Single replacements in a nanobody directed at a Methanoregula iron-sulfur protein

The target is the 4Fe-4S double cluster binding domain-containing protein from Methanoregula sp.: MIFAEDIINPVIRNYPCCAAWAIPVSSLATREREFFSRFFPASGTAIVLGYHIVTKDEWRWFLKEDGLHHCDADDRSKKICEEIANALGACGFRTDIVPYPGESGLQFRSVAEAAGAGRIGTNVFLLHPLWGPWIQLSVLATDAPSRYRPVCHAPVCTRCGECVLACPAGAIREDSFDGLRCRSYRAEKGEYIPAGPEKELRYCTICADVCPIGQRPWGAR

The starting binder is a nanobody, numbered sequentially along its chain: QVQLVESGGGLVQAGGSLRLSCAASGFTVSKYTMHWYRQAPGKEREWVAAIEARSGSTHYADSVKGRFTISRDNAKNTVYLQMNSLKPEDTAVYYCNVYIAFMDFDSDEYWGQGTQVTVSA

Folding the sequences together gives this model.
Amino acid sequence: MIFAEDIINPVIRNYPCCAAWAIPVSSLATREREFFSRFFPASGTAIVLGYHIVTKDEWRWFLKEDGLHHCDADDRSKKICEEIANALGACGFRTDIVPYPGESGLQFRSVAEAAGAGRIGTNVFLLHPLWGPWIQLSVLATDAPSRYRPVCHAPVCTRCGECVLACPAGAIREDSFDGLRCRSYRAEKGEYIPAGPEKELRYCTICADVCPIGQRPWGAR
Amino acid sequence: QVQLVESGGGLVQAGGSLRLSCAASGFTVSKYTMHWYRQAPGKEREWVAAIEARSGSTHYADSVKGRFTISRDNAKNTVYLQMNSLKPEDTAVYYCNVYIAFMDFDSDEYWGQGTQVTVSA
């Protein structure tokens, strides 16, 4: 039997900045299982791609002509997802790239946590054990089977509270996140920064910047 | 400001039809997956139908397949739910829903106020 990991791992070996995980849809939490049953009913496996953010520039988000936000890390991740999908297709498996959460409604961090990529921290990021919050997530749906084995994932977040104290909007609490408060604070400062012909999203990373897990990306800002 | 306003509900006899509308403002409906949910008295809210961003592919709960059709009119920025062969079990408040986020943790879910559908035996 050929498993999704057997096909994915050779592709990922070419990209030291990336890691991938696969998990049976049946092992996801109820809301995520319902998403797959509604939108990808023939796919029994979710694949997570994690792209390590090592420079601040690659996580700058821009509003493009298609009306969606793009960043270099996301664009590069999608190209790698296409390679994964092509490799799976060459082995006879159906594979779809799941649209970004704003389109699809799937919370990628919840799938990634279930798949073993990391654990969700107080700052509500998926925290990779080595990369911390500095991971761009992508999800694919496939009918290739997964080798996944249920494991008890160790916590990554130390619950240090630095993100709670640092959030300028007061949006992060020990056990909750107020997304509307976070968004409202950013909107009061102007949602976009002028950046030539494209609008750059005023993307706040303060709660990730103060997180002790991982290493802050290089670059301006 | 994102706003969803449902209309078209009412009282109808079993076997009848209704067409619900969800007028959206503050965003473009074709760029986001749009949903219909319903909630009967004393029950949890249940998913009914969805129309995908861009592609327009449609999806339905088993309980409504073949009877309900979700569609959209991009020029009017409006999503519809055509409900045929209505049953008393379809009696509920129907809600329009959209999930708007540009990143995984920064997610906003928006609901309309709902429109009542009552199907008499």

All structures and binding changes described here are computational predictions, not experimental observations.

The first mutant, M103E, alters a CDR3 methionine that rests against target Tyr203. In summary, it is a predicted setback. The glutamate only grazes target Pro101, Leu201 and Tyr203, and binder Asp108 loses its salt bridge to target Arg183. A charged group probably suits this hydrophobic patch poorly.

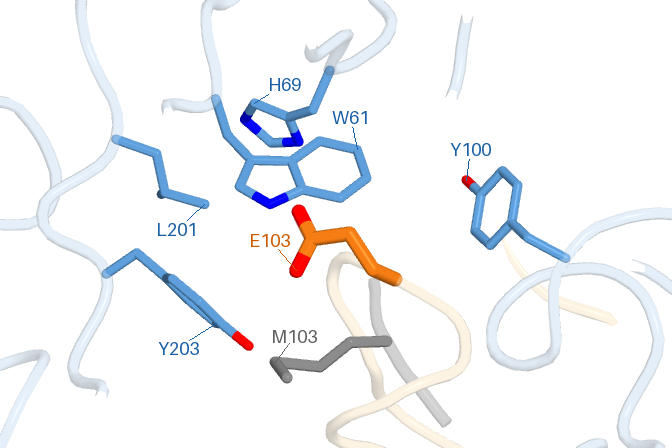
M103E is shown near target Trp61, Leu201 and Tyr203, with the old side chain gray, the new one orange and target residues blue. Here and below, any dashes link polar atoms that lie close in one sampled model; the text follows the consensus of the predictions, so the two can differ.

A50G removes a CDR2 methyl group that touches target Phe39. The predicted call is much worse. No reliable binding arrangement emerges, so new contacts cannot be described. Glycine may leave a gap beside the ring or loosen the binder's strand.

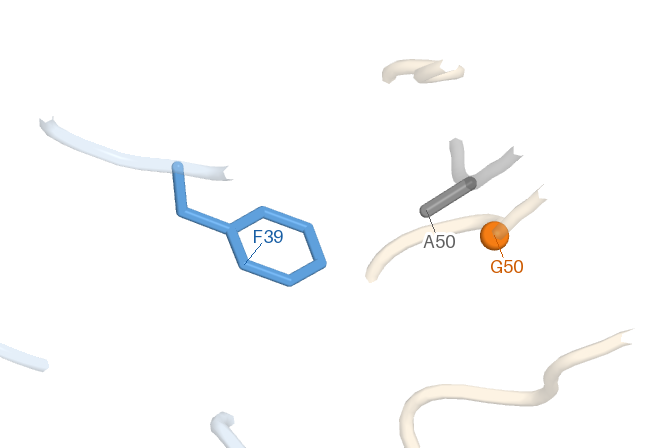
A50G is shown beside target Phe39.

D106Q replaces a CDR3 aspartate that forms a salt bridge with target Arg186. With this replacement, the binder is predicted to bind less tightly. The glutamine finds no lasting partner, perhaps because a neutral amide is less attracted to nearby target arginines.

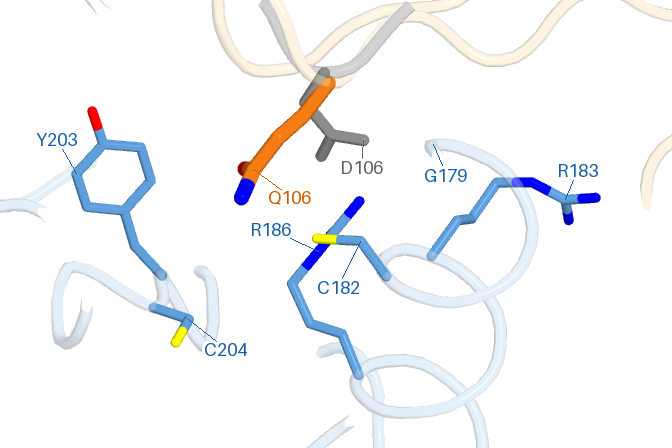
D106Q is shown with target Arg183, Arg186 and Tyr203.

D106V exchanges the same salt-bridging aspartate for a branched hydrophobic residue. Of the incumbent (the best design so far) and this mutant, the better predicted binder is the incumbent. Valine merely brushes target Arg186, and apparently offers nothing to make up for the missing charge.

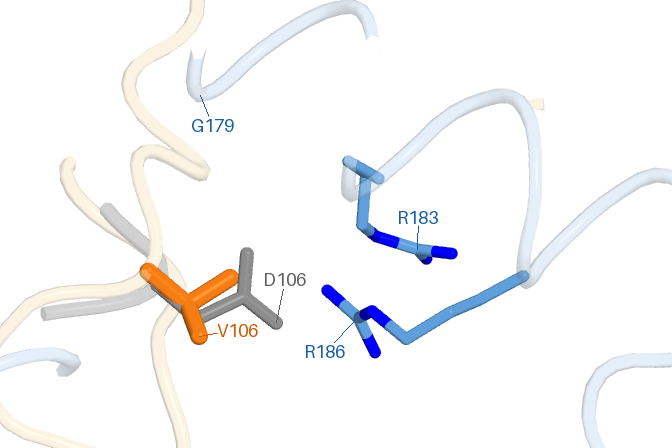
D106V is shown with target Gly179, Arg183 and Arg186.

R54Y changes a CDR2 arginine that lies against target Leu68 and pairs with target Glu103. The mutant is expected to bind far worse. Its placement on the target is too uncertain to interpret, although tyrosine necessarily gives up the salt bridge.

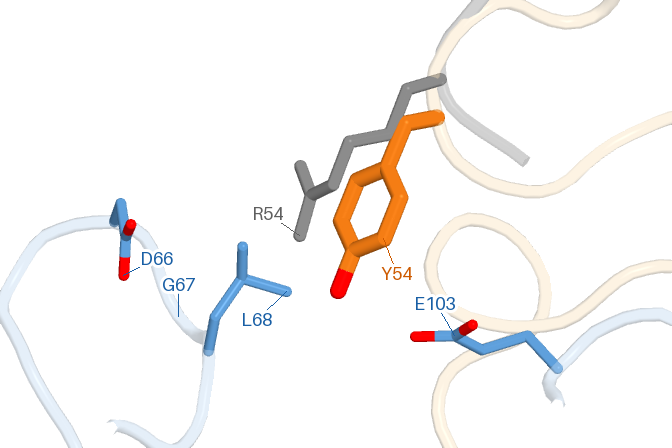
R54Y is shown near target Leu68 and Glu103.

F105R replaces a CDR3 phenylalanine nestled against target Val124, Phe125 and Phe177. Introducing it should make binding tighter, and the mutant becomes the incumbent. Arginine keeps all these contacts, leans on target Arg109 and forms a backbone hydrogen bond to it, while binder Asp106 gains contact with target Phe177. A long, flexible side chain may preserve the packing while letting the loop settle more favorably.

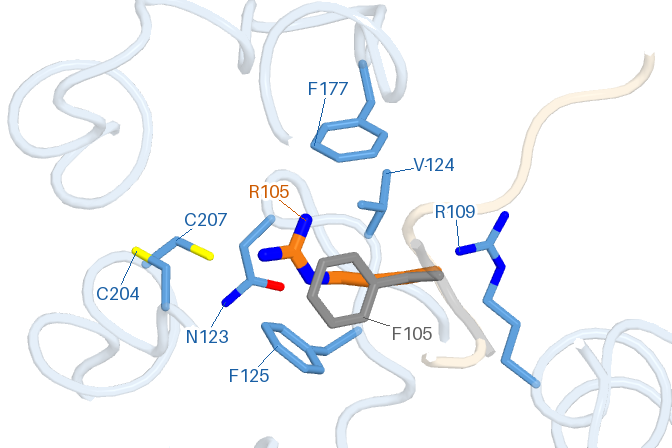
F105R is shown among target Arg109, Val124, Phe125 and Phe177.

Y32T shrinks a CDR1 tyrosine that sits against target Gly102. In summary, it is a predicted improvement, and it is carried forward alongside F105R. Threonine scarcely reaches target Gly102 and Glu103, and the salt bridge from binder Asp106 to target Arg186 disappears. These contacts do not explain the gain.

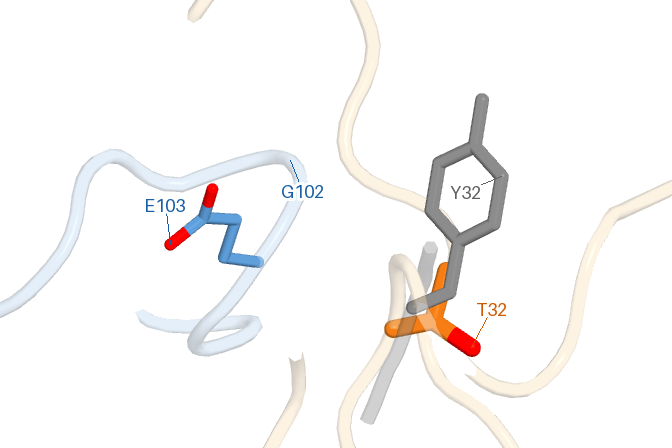
Y32T is shown beside target Gly102 and Glu103.

R105E reverses the charge of the binder arginine that contacts target Val124, Phe125 and Phe177 and bonds through its backbone to target Arg109. The predicted call is no real difference, so arginine stays. Glutamate retains Val124 and Phe125, trading the other contacts for packing and a hydrogen bond with target Tyr203, while neighboring CDR3 contacts shift. Positive charge therefore seems dispensable here.

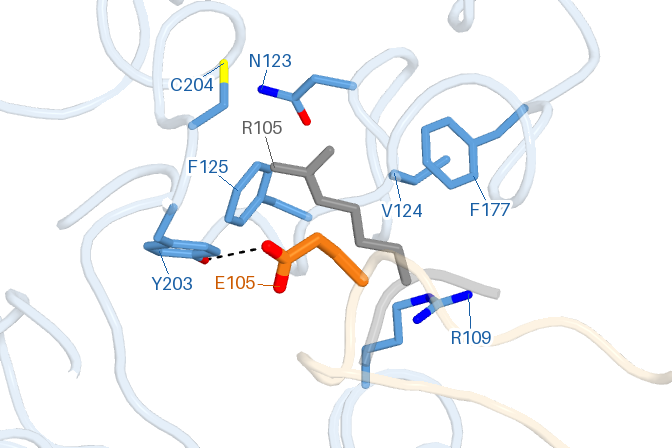
R105E is shown with target Val124, Phe125 and Tyr203.

D104M replaces a CDR3 aspartate that touches target Pro101, Phe108 and Arg109 and hydrogen bonds to the backbone of the latter two. With this replacement, the binder is predicted to bind far less tightly. The binder shifts position, methionine moves to target Tyr203, and binder Asp106 takes over the bonds to the target backbone. This suggests that the site demands a hydrogen bond acceptor and that Asp104 holds the loop in register.

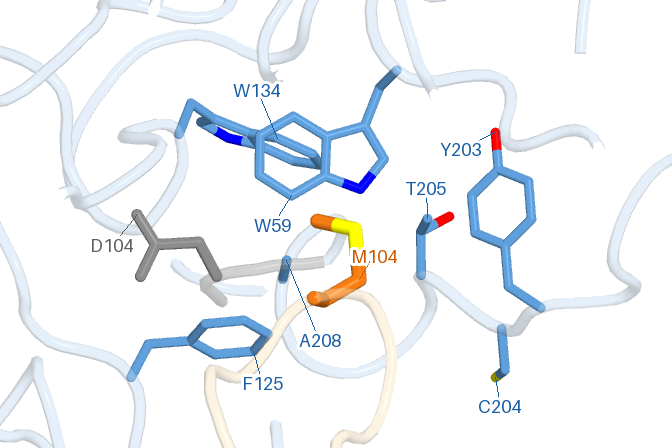
D104M is shown near target Phe125, Trp134 and Tyr203, with the old binder laid onto the new pose.

R54S shortens the CDR2 arginine that spans target Leu68 and Glu103 and forms a salt bridge with the latter. Of the incumbent and this mutant, the incumbent is by far the better predicted binder. Serine hydrogen bonds to Glu103 but no longer reaches Leu68. Taken with R54Y, this implies a need for length and positive charge.

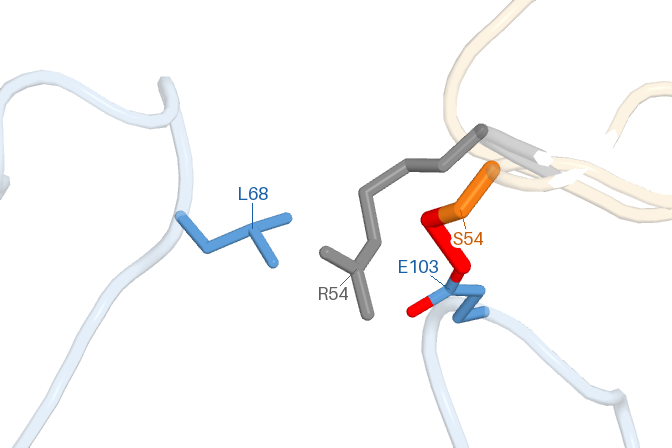
R54S is shown with target Leu68 and Glu103.

D106G strips the side chain from binder Asp106, which now rests on target Phe177. The mutant is expected to bind far worse. Glycine hardly meets target Arg109 or Phe177, and binder Arg105 slips from target Val124 and Phe177 toward Tyr203. Because the Arg186 salt bridge is already absent in the incumbent, the aspartate probably also helps shape the loop.

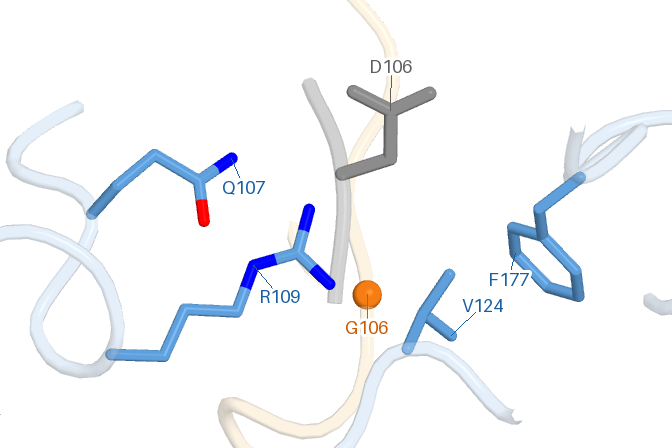
D106G is shown near target Arg109, Val124 and Phe177.

T33I changes a CDR1 threonine that touches target Phe39 and hydrogen bonds, through side chain and backbone, to the backbone of target Glu103. Introducing it should leave binding about the same, and threonine stays. Isoleucine keeps Phe39 but loses the hydrogen bonds. New contacts from binder Met103 to target Leu201 and binder Asp104 to target Tyr100 may compensate.

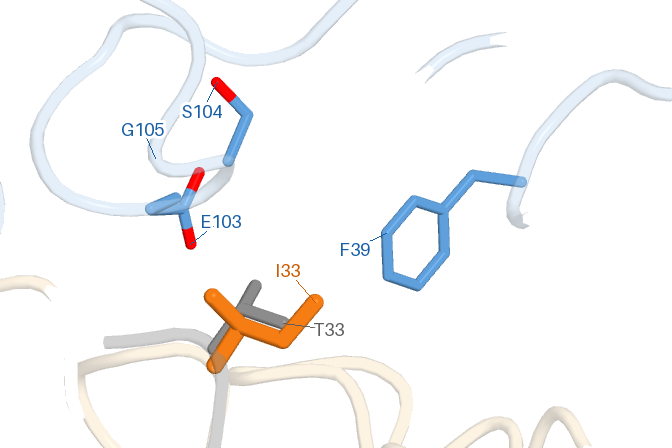
T33I is shown with target Phe39 and Glu103.

A101V enlarges a CDR3 alanine that touches target Pro101. In summary, it is a predicted improvement, and it joins Y32T and F105R in the incumbent. Valine extends the contact to target Gly105 and Gln107, plausibly filling spare room along that loop. Binder Arg54 also gains a hydrogen bond to the backbone of target Gly67, and binder Met103 reaches target Leu201.

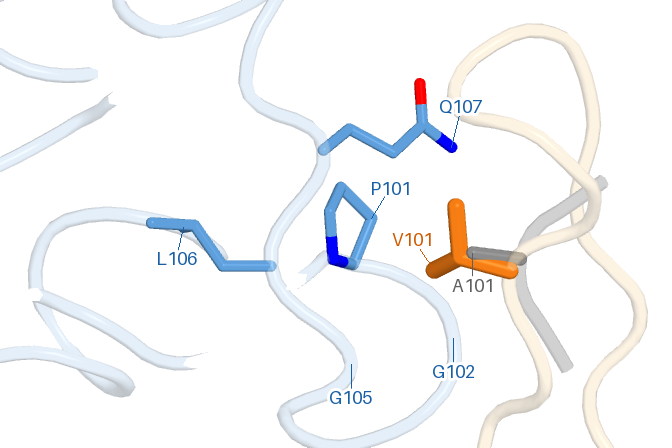
A101V is shown against target Pro101, Gly105 and Gln107.

D108E lengthens a CDR3 aspartate paired with target Arg183. The predicted call is no appreciable difference, and aspartate is retained. Glutamate forms the same salt bridge, so the flexible arginine evidently accommodates either acid.

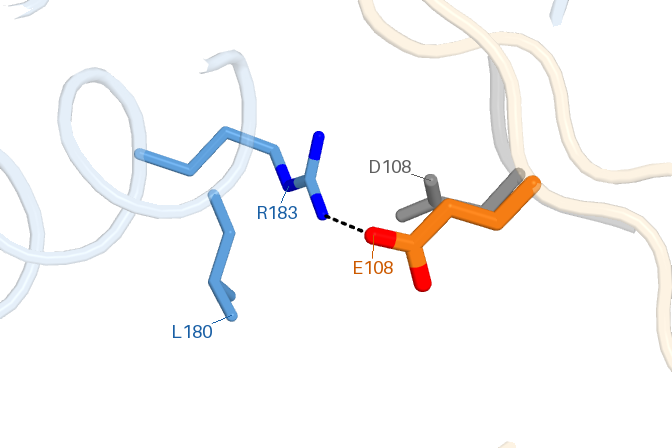
D108E is shown with target Leu180 and Arg183.

R105T shortens binder Arg105, which now contacts target Val124 and Phe125, hydrogen bonds to the backbone of target Asn123 and keeps its own backbone bond to target Arg109. With this replacement, the binder is predicted to bind less tightly. Threonine preserves only the Arg109 bond and the Phe125 contact. Since arginine and glutamate both outperform the alternatives they are compared with or match each other, reach combined with a polar tip seems to matter more than the sign of the charge.

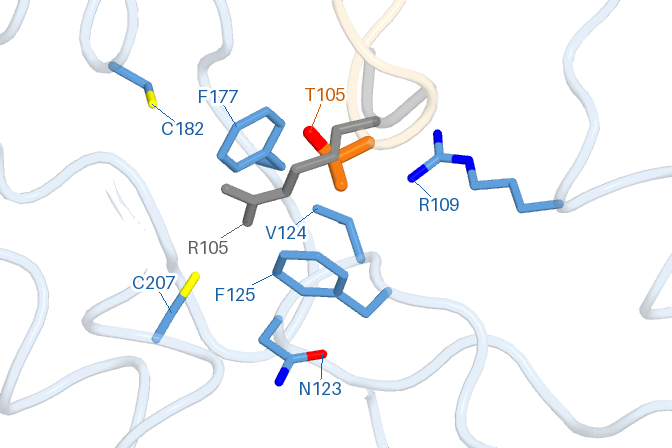
R105T is shown with target Arg109, Asn123, Val124 and Phe125.

Y99R replaces a CDR3 tyrosine that lies against target Arg31 and Gly105 and hydrogen bonds to target Gln107. Of the incumbent and this mutant, neither is clearly the better predicted binder, so tyrosine remains. Arginine keeps the Gln107 bond and adds one to the Gly105 backbone, but brings positive charge close to Arg31, and binder Arg54 and Ser107 each lose a hydrogen bond. Gains and losses may cancel.

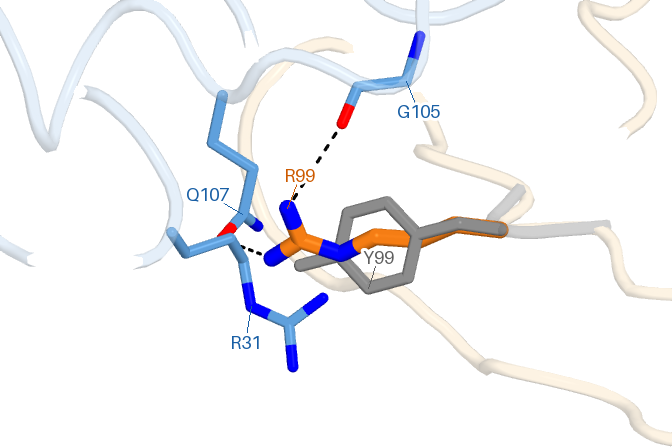
Y99R is shown with target Arg31, Gly105 and Gln107.

M103I puts a branched side chain in place of the CDR3 methionine that now touches target Trp61, Leu201 and Tyr203. The mutant is expected to bind far worse. Isoleucine contacts only Tyr203, and neighboring binder Asp104 loses its hold on target Pro101 and Phe108. Together with M103E, this suggests that the patch needs a side chain that is long and pliable as well as hydrophobic.

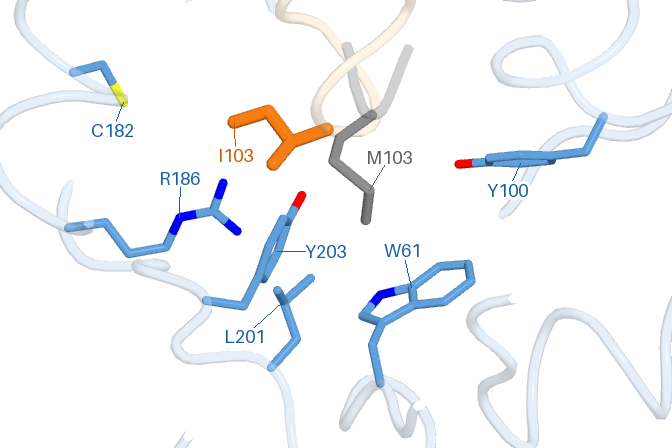
M103I is shown near target Trp61, Leu201 and Tyr203.

The best design overall, Y32T+A101V+F105R, has a confidently modelled interface and is predicted to bind far better than the starting nanobody: QVQLVESGGGLVQAGGSLRLSCAASGFTVSKTTMHWYRQAPGKEREWVAAIEARSGSTHYADSVKGRFTISRDNAKNTVYLQMNSLKPEDTAVYYCNVYIVFMDRDSDEYWGQGTQVTVSA

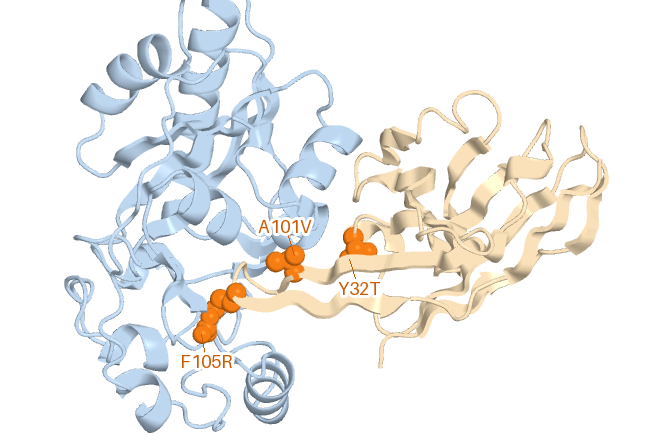
The whole final complex is shown with the target pale blue, the binder pale orange and side chains that differ from the start as orange spheres.

Against this target, the predictions favor a CDR3 with valine at 101 to fill space beside target Pro101, methionine at 103 to span target Trp61, Leu201 and Tyr203, and aspartate at 104 to bond to the backbone of target Phe108 and Arg109. Binder position 105 prefers a long polar side chain against target Val124 and Phe125. Aspartate at 106 and either acid at 108 complement target Arg183.

Outside CDR3, the predictions favor binder Ala50 against target Phe39, binder Arg54 paired with target Glu103, and threonine over tyrosine at binder position 32. Binder positions 33 and 99 tolerate isoleucine and arginine, respectively. They argue against glycine at 50 or 106, giving up the charge at 54, 104 or 106, an acidic or branched residue at 103, and a short side chain at 105.